Fitting a nanobody to a shikimate dehydrogenase domain

How do you cover a greasy patch of protein without stranding the polar groups mixed into it? Burying leucine or phenylalanine is favorable, but burying an amide costs its hydrogen bonds to water, and the binder has to replace them. That is the problem posed by our site, where helices, strands and loops meet on a shikimate dehydrogenase substrate binding N-terminal domain-containing protein from the Terrabacteria group.

Here is the target: MTSSVFLLGDPVSRSLSPAMQNAAFAALGIDCRYVLREVDRAGLAGAMAELRADERILGANVTIPHKESVIAFLDDVDPQAARIGAVNTISRQGARLKGWNTDVG

And here is the starting nanobody: QVQLVETGGGLVQPGGSLKLSCAASGSLSEGRWMGWYRQAPGKQRELVATMFNDFPFDSEDSVKGRFTISRDNAKNTVYLQMNSLKPEDTAVYYCNAFQFFPKSPKYWGQGTQVTVSS

Modelled complex:
Amino acid sequence: MTSSVFLLGDPVSRSLSPAMQNAAFAALGIDCRYVLREVDRAGLAGAMAELRADERILGANVTIPHKESVIAFLDDVDPQAARIGAVNTISRQGARLKGWNTDVG
Amino acid sequence: QVQLVETGGGLVQPGGSLKLSCAASGSLSEGRWMGWYRQAPGKQRELVATMFNDFPFDSEDSVKGRFTISRDNAKNTVYLQMNSLKPEDTAVYYCNAFQFFPKSPKYWGQGTQVTVSS
């Protein structure tokens, strides 16, 4: 079964992230798809419920406008991301979702 | 700031077994694929097995049922149990770690030699 990772944001239709990430998956032989998930603020709760319910969705990258508000839907947040108050990366660990911020560095 | 160190390679007879270990140092923790690739002389490097956290992925039909990937999260280590080894399994085996973060860092070990010969 093919797994997937979402890019959550609004707008994201012109993002180059799927092309870059899918090329990396292909180069490494990893059976996973990086796909767009364009949702507005009202749609965020539904998108997060979808992510939590489907174990084949391994995580998400998060961009404008959801980086702050997505935190309420997570089970755990890396201390650096918590200090920043924003998450750009979500990873599944079983039934739990954990957030990070990888924009700093 | 991740270093990957492979151990467990060696010379083994056909039908034998080996267990490879890949220990990650640094701040590597969660949200990434860790797995094994191999490169035989004159061939391209190919995926043997990888896993995302506790979810395994297999991609090489010739090793299916013979090789098993596993991990020990407490030791930040991934393993490759190789059974029923054949001469065509002879290769340098590399550990890899990859994240789907926007910058997509990739980490490779130095490799460990596995030689299967009578």

All the structures and outcomes we discuss come from computational prediction, with nothing measured at the bench. Numbering runs sequentially along each chain, without an antibody scheme.

At the outset, the binder's CDR3 reaches both the target's helical residues and its strands, while CDR1 and CDR2 lie around target L58 and the stretch from S91 to K98. Framework residues meet target L28 and G29. We compare each variant with the baseline, the best design so far, and its substitutions are carried forward only if it becomes the new baseline. Substitutions always belong to the binder.

Variant 1. We begin with F55H in CDR2 and F98H in CDR3. Binder F55 only grazes target S3, whereas F98 rests on the target's helical A24, F25 and L28. The pair is expected to reduce affinity sharply, and no reliable pose emerges. A polar imidazole may be a poor partner for that nonpolar helix surface, though we cannot separate the two changes.

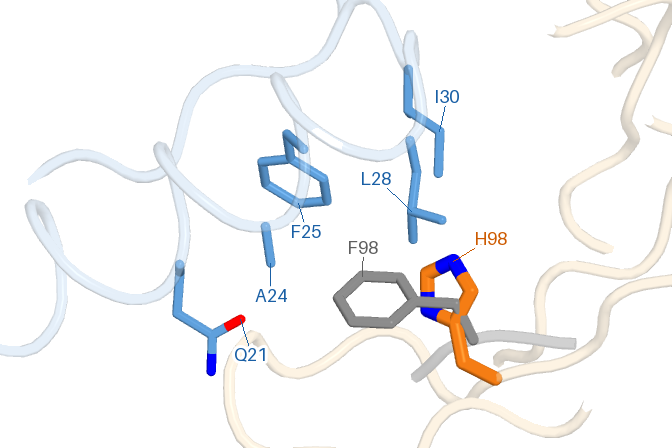
F98H overlaid on the baseline pose near target A24, F25 and L28, with the old side chain gray, the new one orange and target residues blue, as in all close-ups. Only one of the repeated predictions is pictured each time, with dashes for its possible hydrogen bonds; the text counts only contacts that most of the models share.

Variant 2. Now take F98Y with F100L. Binder F98 lies on that same helix, and F100 sits against target V5, G59, A60, N61 and T89 in the strands. Together they are expected to reduce affinity. The tyrosine keeps the helix contacts and hydrogen-bonds to target Q21, but the leucine leaves the strands for F25 and a backbone bond to Q21. Binder E30 loses its salt bridge to target K98, and binder F101 its backbone bond to Q21. The new bonds apparently fail to repay these losses.

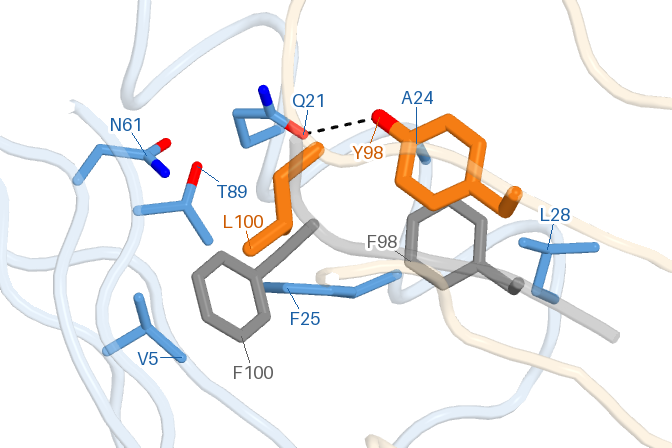
F98Y and F100L with target V5, Q21, F25, L28 and N61.

Variant 3. F100W, on its own, enlarges the ring that sits on the target's strands. Again we expect reduced affinity. The indole touches target V5, F25, L58 and G59, and its backbone bonds to Q21, but it gives up A60, N61 and T89. It is probably too large to settle where phenylalanine does.

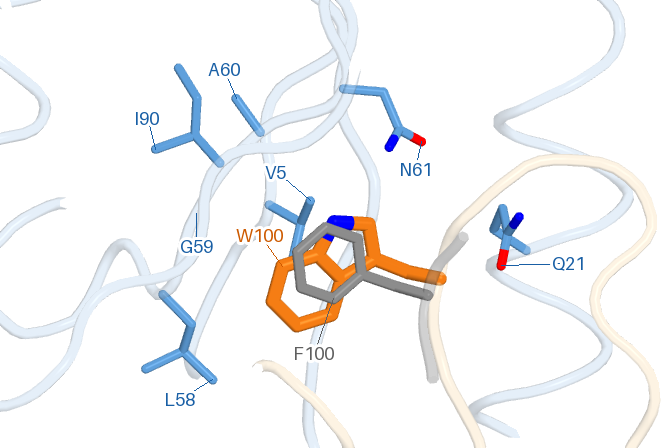
F100W with target V5, L58, G59, A60 and N61.

Variant 4. Next door is F101I. Binder F101 touches target T102 and makes a backbone hydrogen bond to target Q21. This substitution is expected to enhance affinity, and the variant becomes our baseline. The isoleucine lies against target Q21 and Y34, and binder F57 picks up target I30. A compact, branched side chain may suit this spot and let the loop seat better. In this baseline, binder F100 also reaches target I90, S91 and W100, while binder F98 rests on L28 and I30.

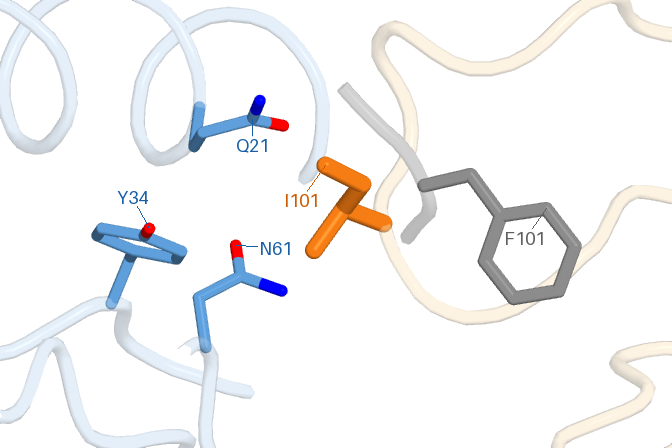
F101I with target Q21, Y34 and N61, the earlier binder overlaid on the new pose.

Variant 5. Here T50F in CDR2 joins F100W. Binder T50 touches target I30, and F100 occupies its pocket on the strands. A large reduction in affinity is expected, with no dependable pose. Tryptophan was already unfavorable alone, and a ring in place of the small threonine may add crowding.

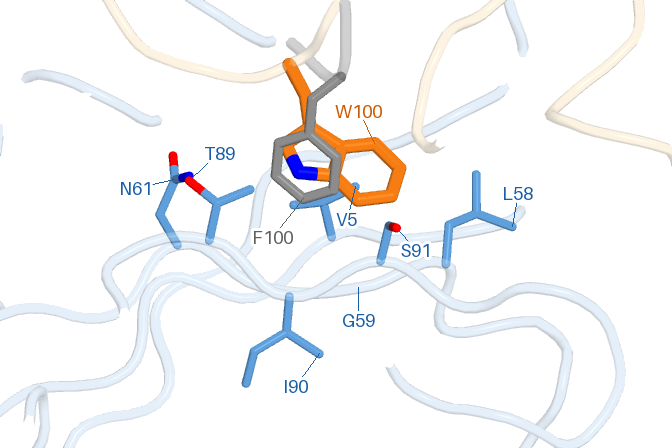
F100W overlaid on the baseline pose near target V5, G59, N61 and T89.

Variant 6. Consider W33G with F100T. Binder W33, in CDR1, covers target F25, I30 and L58, next to the strands where F100 sits. We expect the combination to reduce affinity greatly. The prediction settles on no clear arrangement, plausibly because two large aromatic surfaces disappear together.

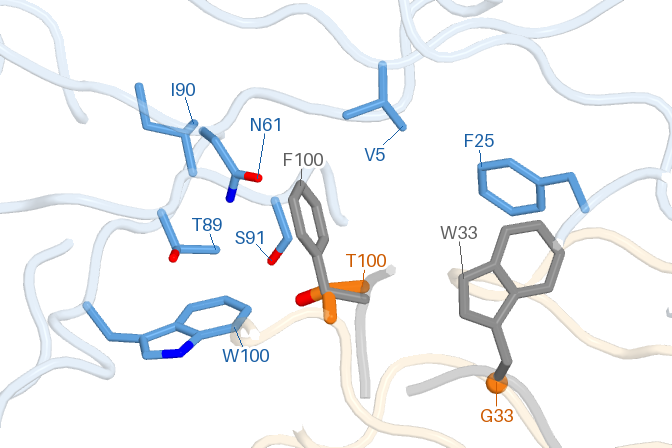
W33G and F100T overlaid on the baseline pose near target V5, F25, N61 and T89.

Variant 7. F57S changes a CDR2 ring that lies across target S3, I30 and L58. Its expected effect is to reduce affinity. Serine makes no lasting contact with the target, so the ring probably earns its place by covering those aliphatic side chains.

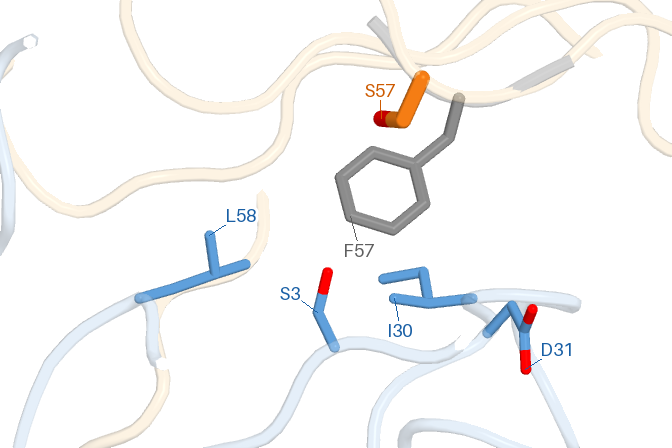
F57S with target S3, I30, D31 and L58.

Variant 8. Back in CDR3, we have F98N and P102L. Binder F98 contacts target L28 and I30, and P102 nestles against target Q21, A24 and F25. Affinity is expected to fall steeply. The binder adopts a different pose, with the asparagine off the target and the leucine on target A23, A24 and A27. Losing the ring, the proline's restraint on the loop, or both could be responsible.

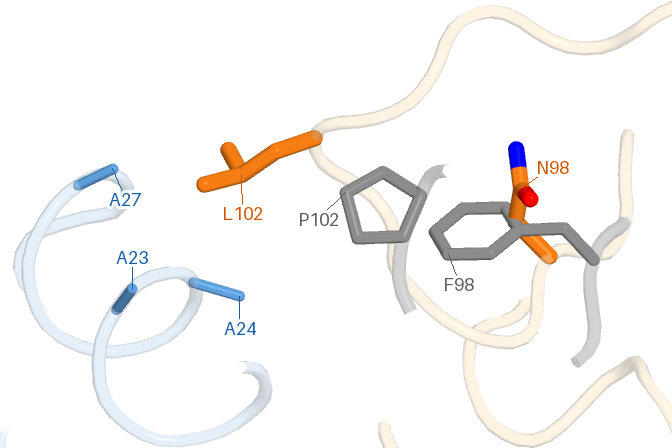
F98N and P102L with target A23, A24 and A27, the baseline binder overlaid on the new pose.

Variant 9. This one combines F52H and F100T, at the CDR2 ring on target L58 and the CDR3 ring on the strands. It is expected to reduce affinity by a wide margin. Histidine still touches L58, now joined by binder F55. Threonine contacts target V5 and Y34 and bonds to N61 through its backbone, but leaves most of the pocket uncovered. Both changes trade nonpolar surface for polarity, which likely hurts here.

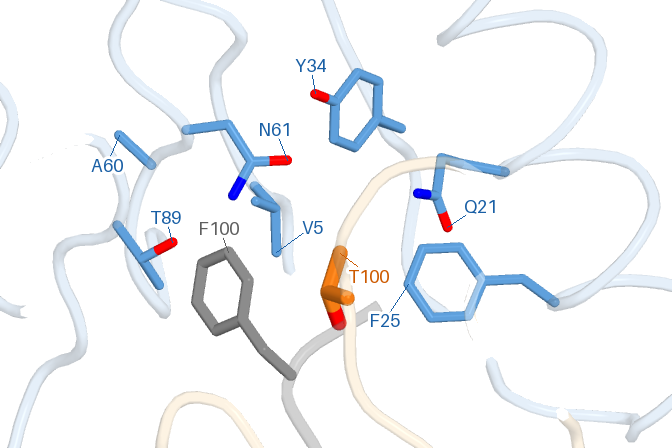
F100T with target V5, Y34, A60, N61 and T89.

Variant 10. Next come E30R and F52M. Binder E30 lies against target K98 and W100, and F52 against target L58. The expectation is a severe reduction in affinity, and no convincing pose is found. Arginine may be repelled by the target's lysine, and methionine lacks the ring's flat face, but either could dominate.

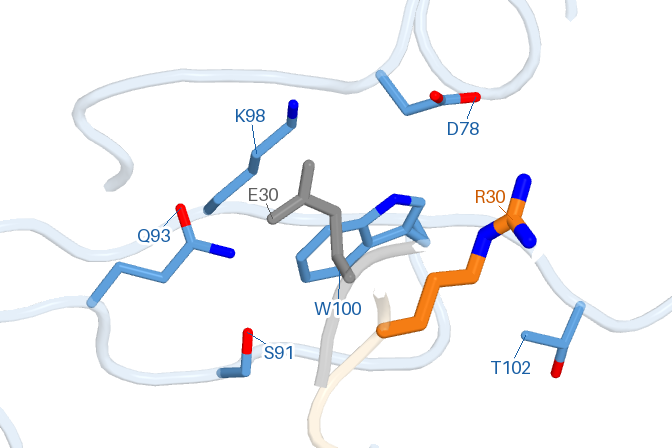
E30R with target D78, Q93, K98 and W100.

Variant 11. T50V swaps a hydroxyl for a methyl on the residue touching target I30. Small as it is, the change is expected to reduce affinity greatly. Valine still touches I30, but the pose shifts. Binder Y37 loses its packing and hydrogen bond at target L28, and W33 loses L58, while binder L47, N53 and F55 gain L28, S91 and L58, respectively. The local contact does not explain this; perhaps the hydroxyl helps organize the binder itself.

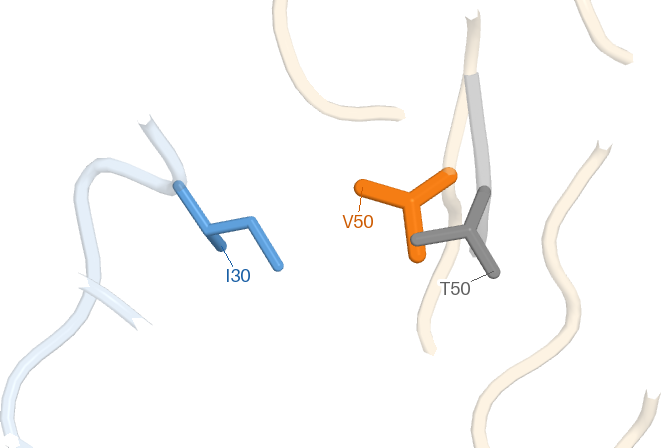
T50V with target I30, the baseline binder overlaid on the new pose.

Variant 12. Now we pair G31L with F100N. Binder G31, in CDR1, just brushes target S91 and W100, which binder F100 also contacts. Expect much reduced affinity from this pair, which yields no trustworthy pose. Asparagine is probably too small and polar for the pocket, and leucine may crowd its rim.

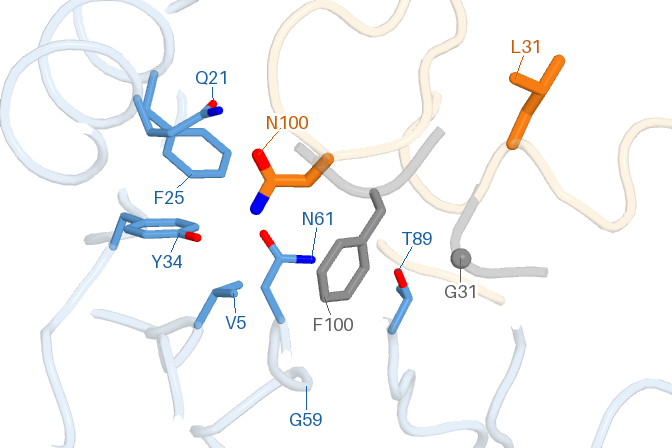
G31L and F100N overlaid on the baseline pose near target V5, G59, N61 and T89.

Variant 13. F98P acts alone on the ring that meets target L28 and I30. It is expected to reduce affinity drastically, and the complex cannot be modelled with confidence. Proline removes both the aromatic surface and a backbone NH, so packing and the shape of CDR3 may both suffer.

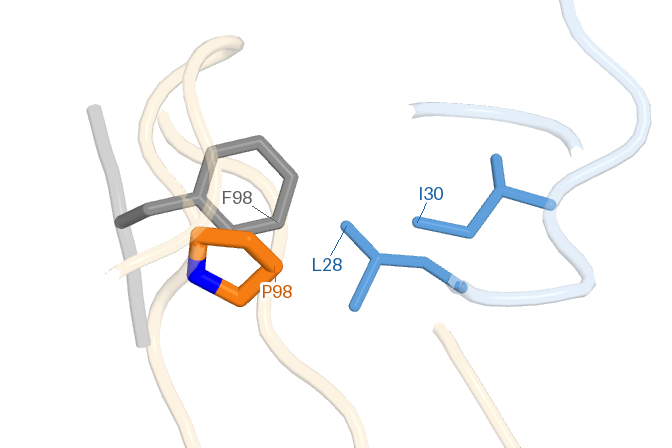
F98P overlaid on the baseline pose near target L28 and I30.

Variant 14. W33R and F100N replace the indole on target F25, I30 and L58 and the phenyl ring on the strands. Here a major reduction in affinity is expected, again without a credible pose. Putting a charge and an amide against largely nonpolar surfaces would presumably shed water for little return.

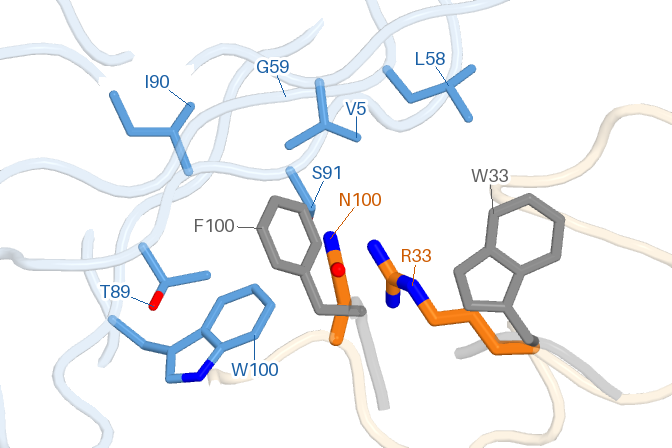
W33R and F100N overlaid on the baseline pose near target V5, L58, G59 and T89.

Variant 15. F52L keeps a hydrophobic side chain at the position facing target L58. We expect it to reduce affinity substantially. Leucine still touches L58, and binder F55 gains target L58 and R92, so lost contacts are not the explanation. The phenyl ring's shape may be what holds CDR2 in order.

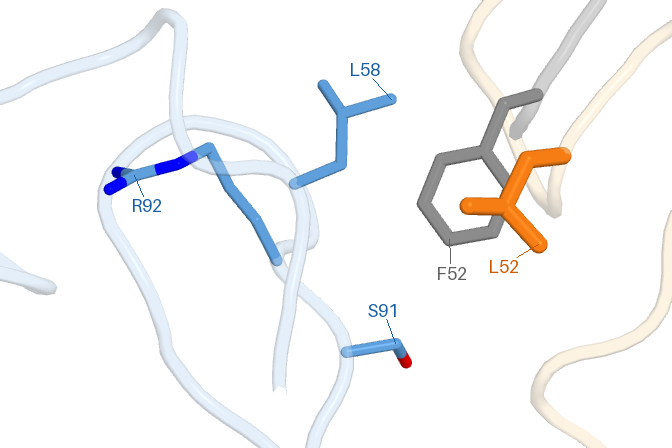
F52L with target L58, S91 and R92.

Variant 16. Here is F100T by itself, at the ring spanning the target's strands from V5 to N61 and S91. This single change is expected to reduce affinity heavily. In a different pose, threonine lies by target M20 and Q21 and hydrogen-bonds to Q21. The phenylalanine therefore seems to anchor the binder's position, and its loss could be enough to explain variants 6 and 9.

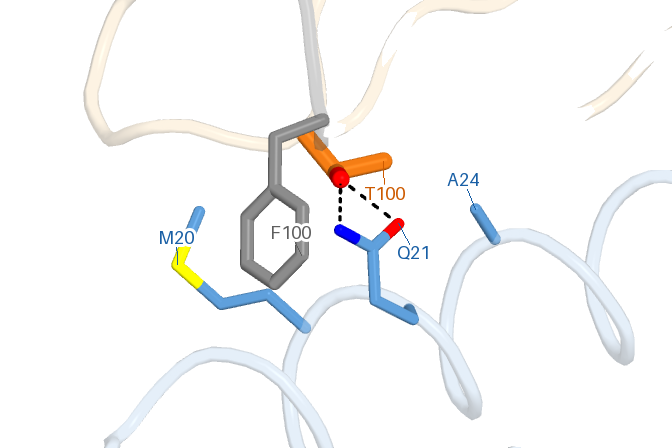
F100T with target M20, Q21 and A24, the baseline binder overlaid on the new pose.

Variant 17. Take F55N with K103T. Binder F55 skims target S3 and L58, while K103, in CDR3, lies against target M20 and Q21 and bonds to Q21 through its backbone. Enhanced affinity is expected, so both substitutions enter the baseline. Threonine keeps those contacts and adds a further hydrogen bond to Q21. Asparagine only grazes L58, and binder F57 lets go of target I30. The added bond may help, as may removing a little-used hydrophobic ring, but neither substitution is tested alone.

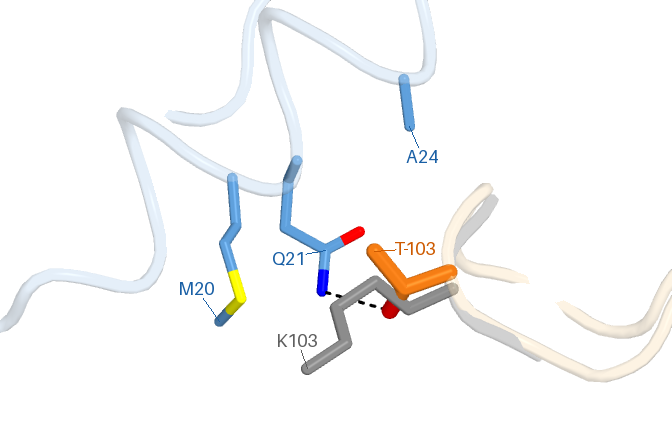
K103T with target M20, Q21 and A24.

Variant 18. N53R replaces the CDR2 amide that hydrogen-bonds to the backbone of target R92. The result is expected to be a steep reduction in affinity. The pose shifts and the arginine only brushes target L28, while binder E30 loses target W100 and binder L47 loses target I30. A long, positive side chain probably cannot reproduce that short-range bond beside another arginine.

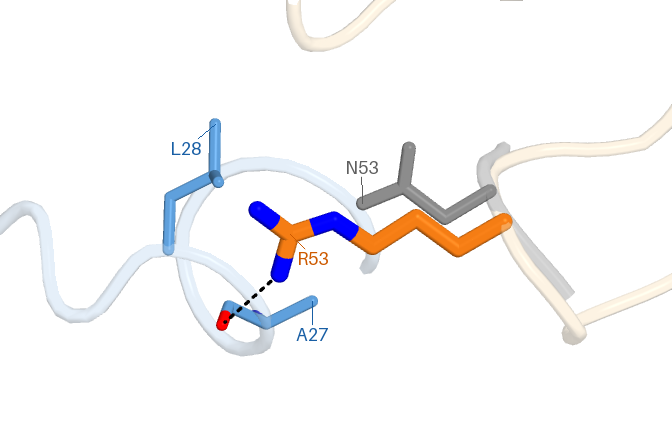
N53R with target A27 and L28, the baseline binder overlaid on the new pose.

Variant 19. F52A and F98W shrink the ring on target L58 and enlarge the ring on target L28 and I30. They are expected to reduce affinity sharply, leaving no well-defined pose. Alanine likely opens a gap and tryptophan may be too bulky, although their shares are unknown.

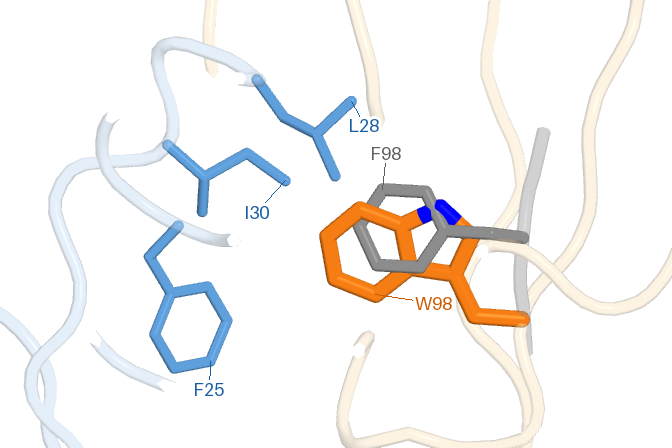
F98W with target F25, L28 and I30.

The best design overall is variant 17, which carries F55N, F101I and K103T. Its interface is predicted with confidence, and together these substitutions are expected to enhance affinity greatly over the start.

Its sequence is: QVQLVETGGGLVQPGGSLKLSCAASGSLSEGRWMGWYRQAPGKQRELVATMFNDNPFDSEDSVKGRFTISRDNAKNTVYLQMNSLKPEDTAVYYCNAFQFIPTSPKYWGQGTQVTVSS

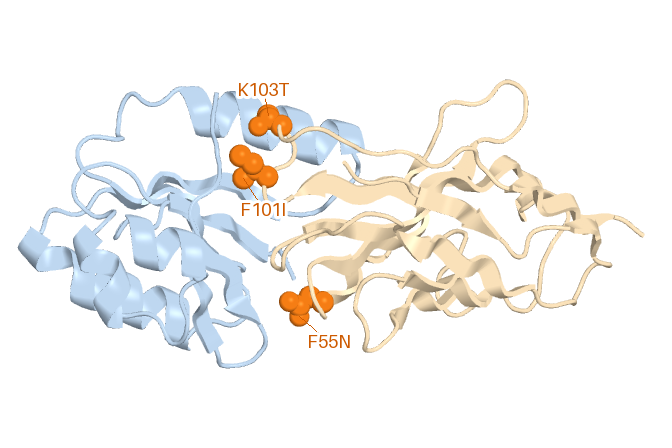
The whole final complex, with the target pale blue, the binder pale orange and the side chains that differ from the start as orange spheres.

So what does this target want from a binder? The predictions favor a core of closely fitted aromatic rings. The clearest case is binder F100 on the target's strands, where larger and smaller replacements both fare worse. They also favor binder F52 and F57 beside target L58, and F98 on target L28 and I30. Binder W33 covers target F25, I30 and L58, though it is only ever changed alongside F100.

Around that core, the predictions favor compact side chains near target Q21: isoleucine at binder 101, proline retained at 102, and a hydrogen-bonding threonine at 103, this last tested together with asparagine at 55. They favor keeping binder T50 and the polar links at the rim, from binder N53 to the backbone of target R92, Y37 to the backbone of L28, and E30 to K98. What they advise against is resizing the core rings or making them polar, bringing positive charge toward target R92 or K98, and assuming that a swap as modest as threonine to valine or phenylalanine to leucine is harmless.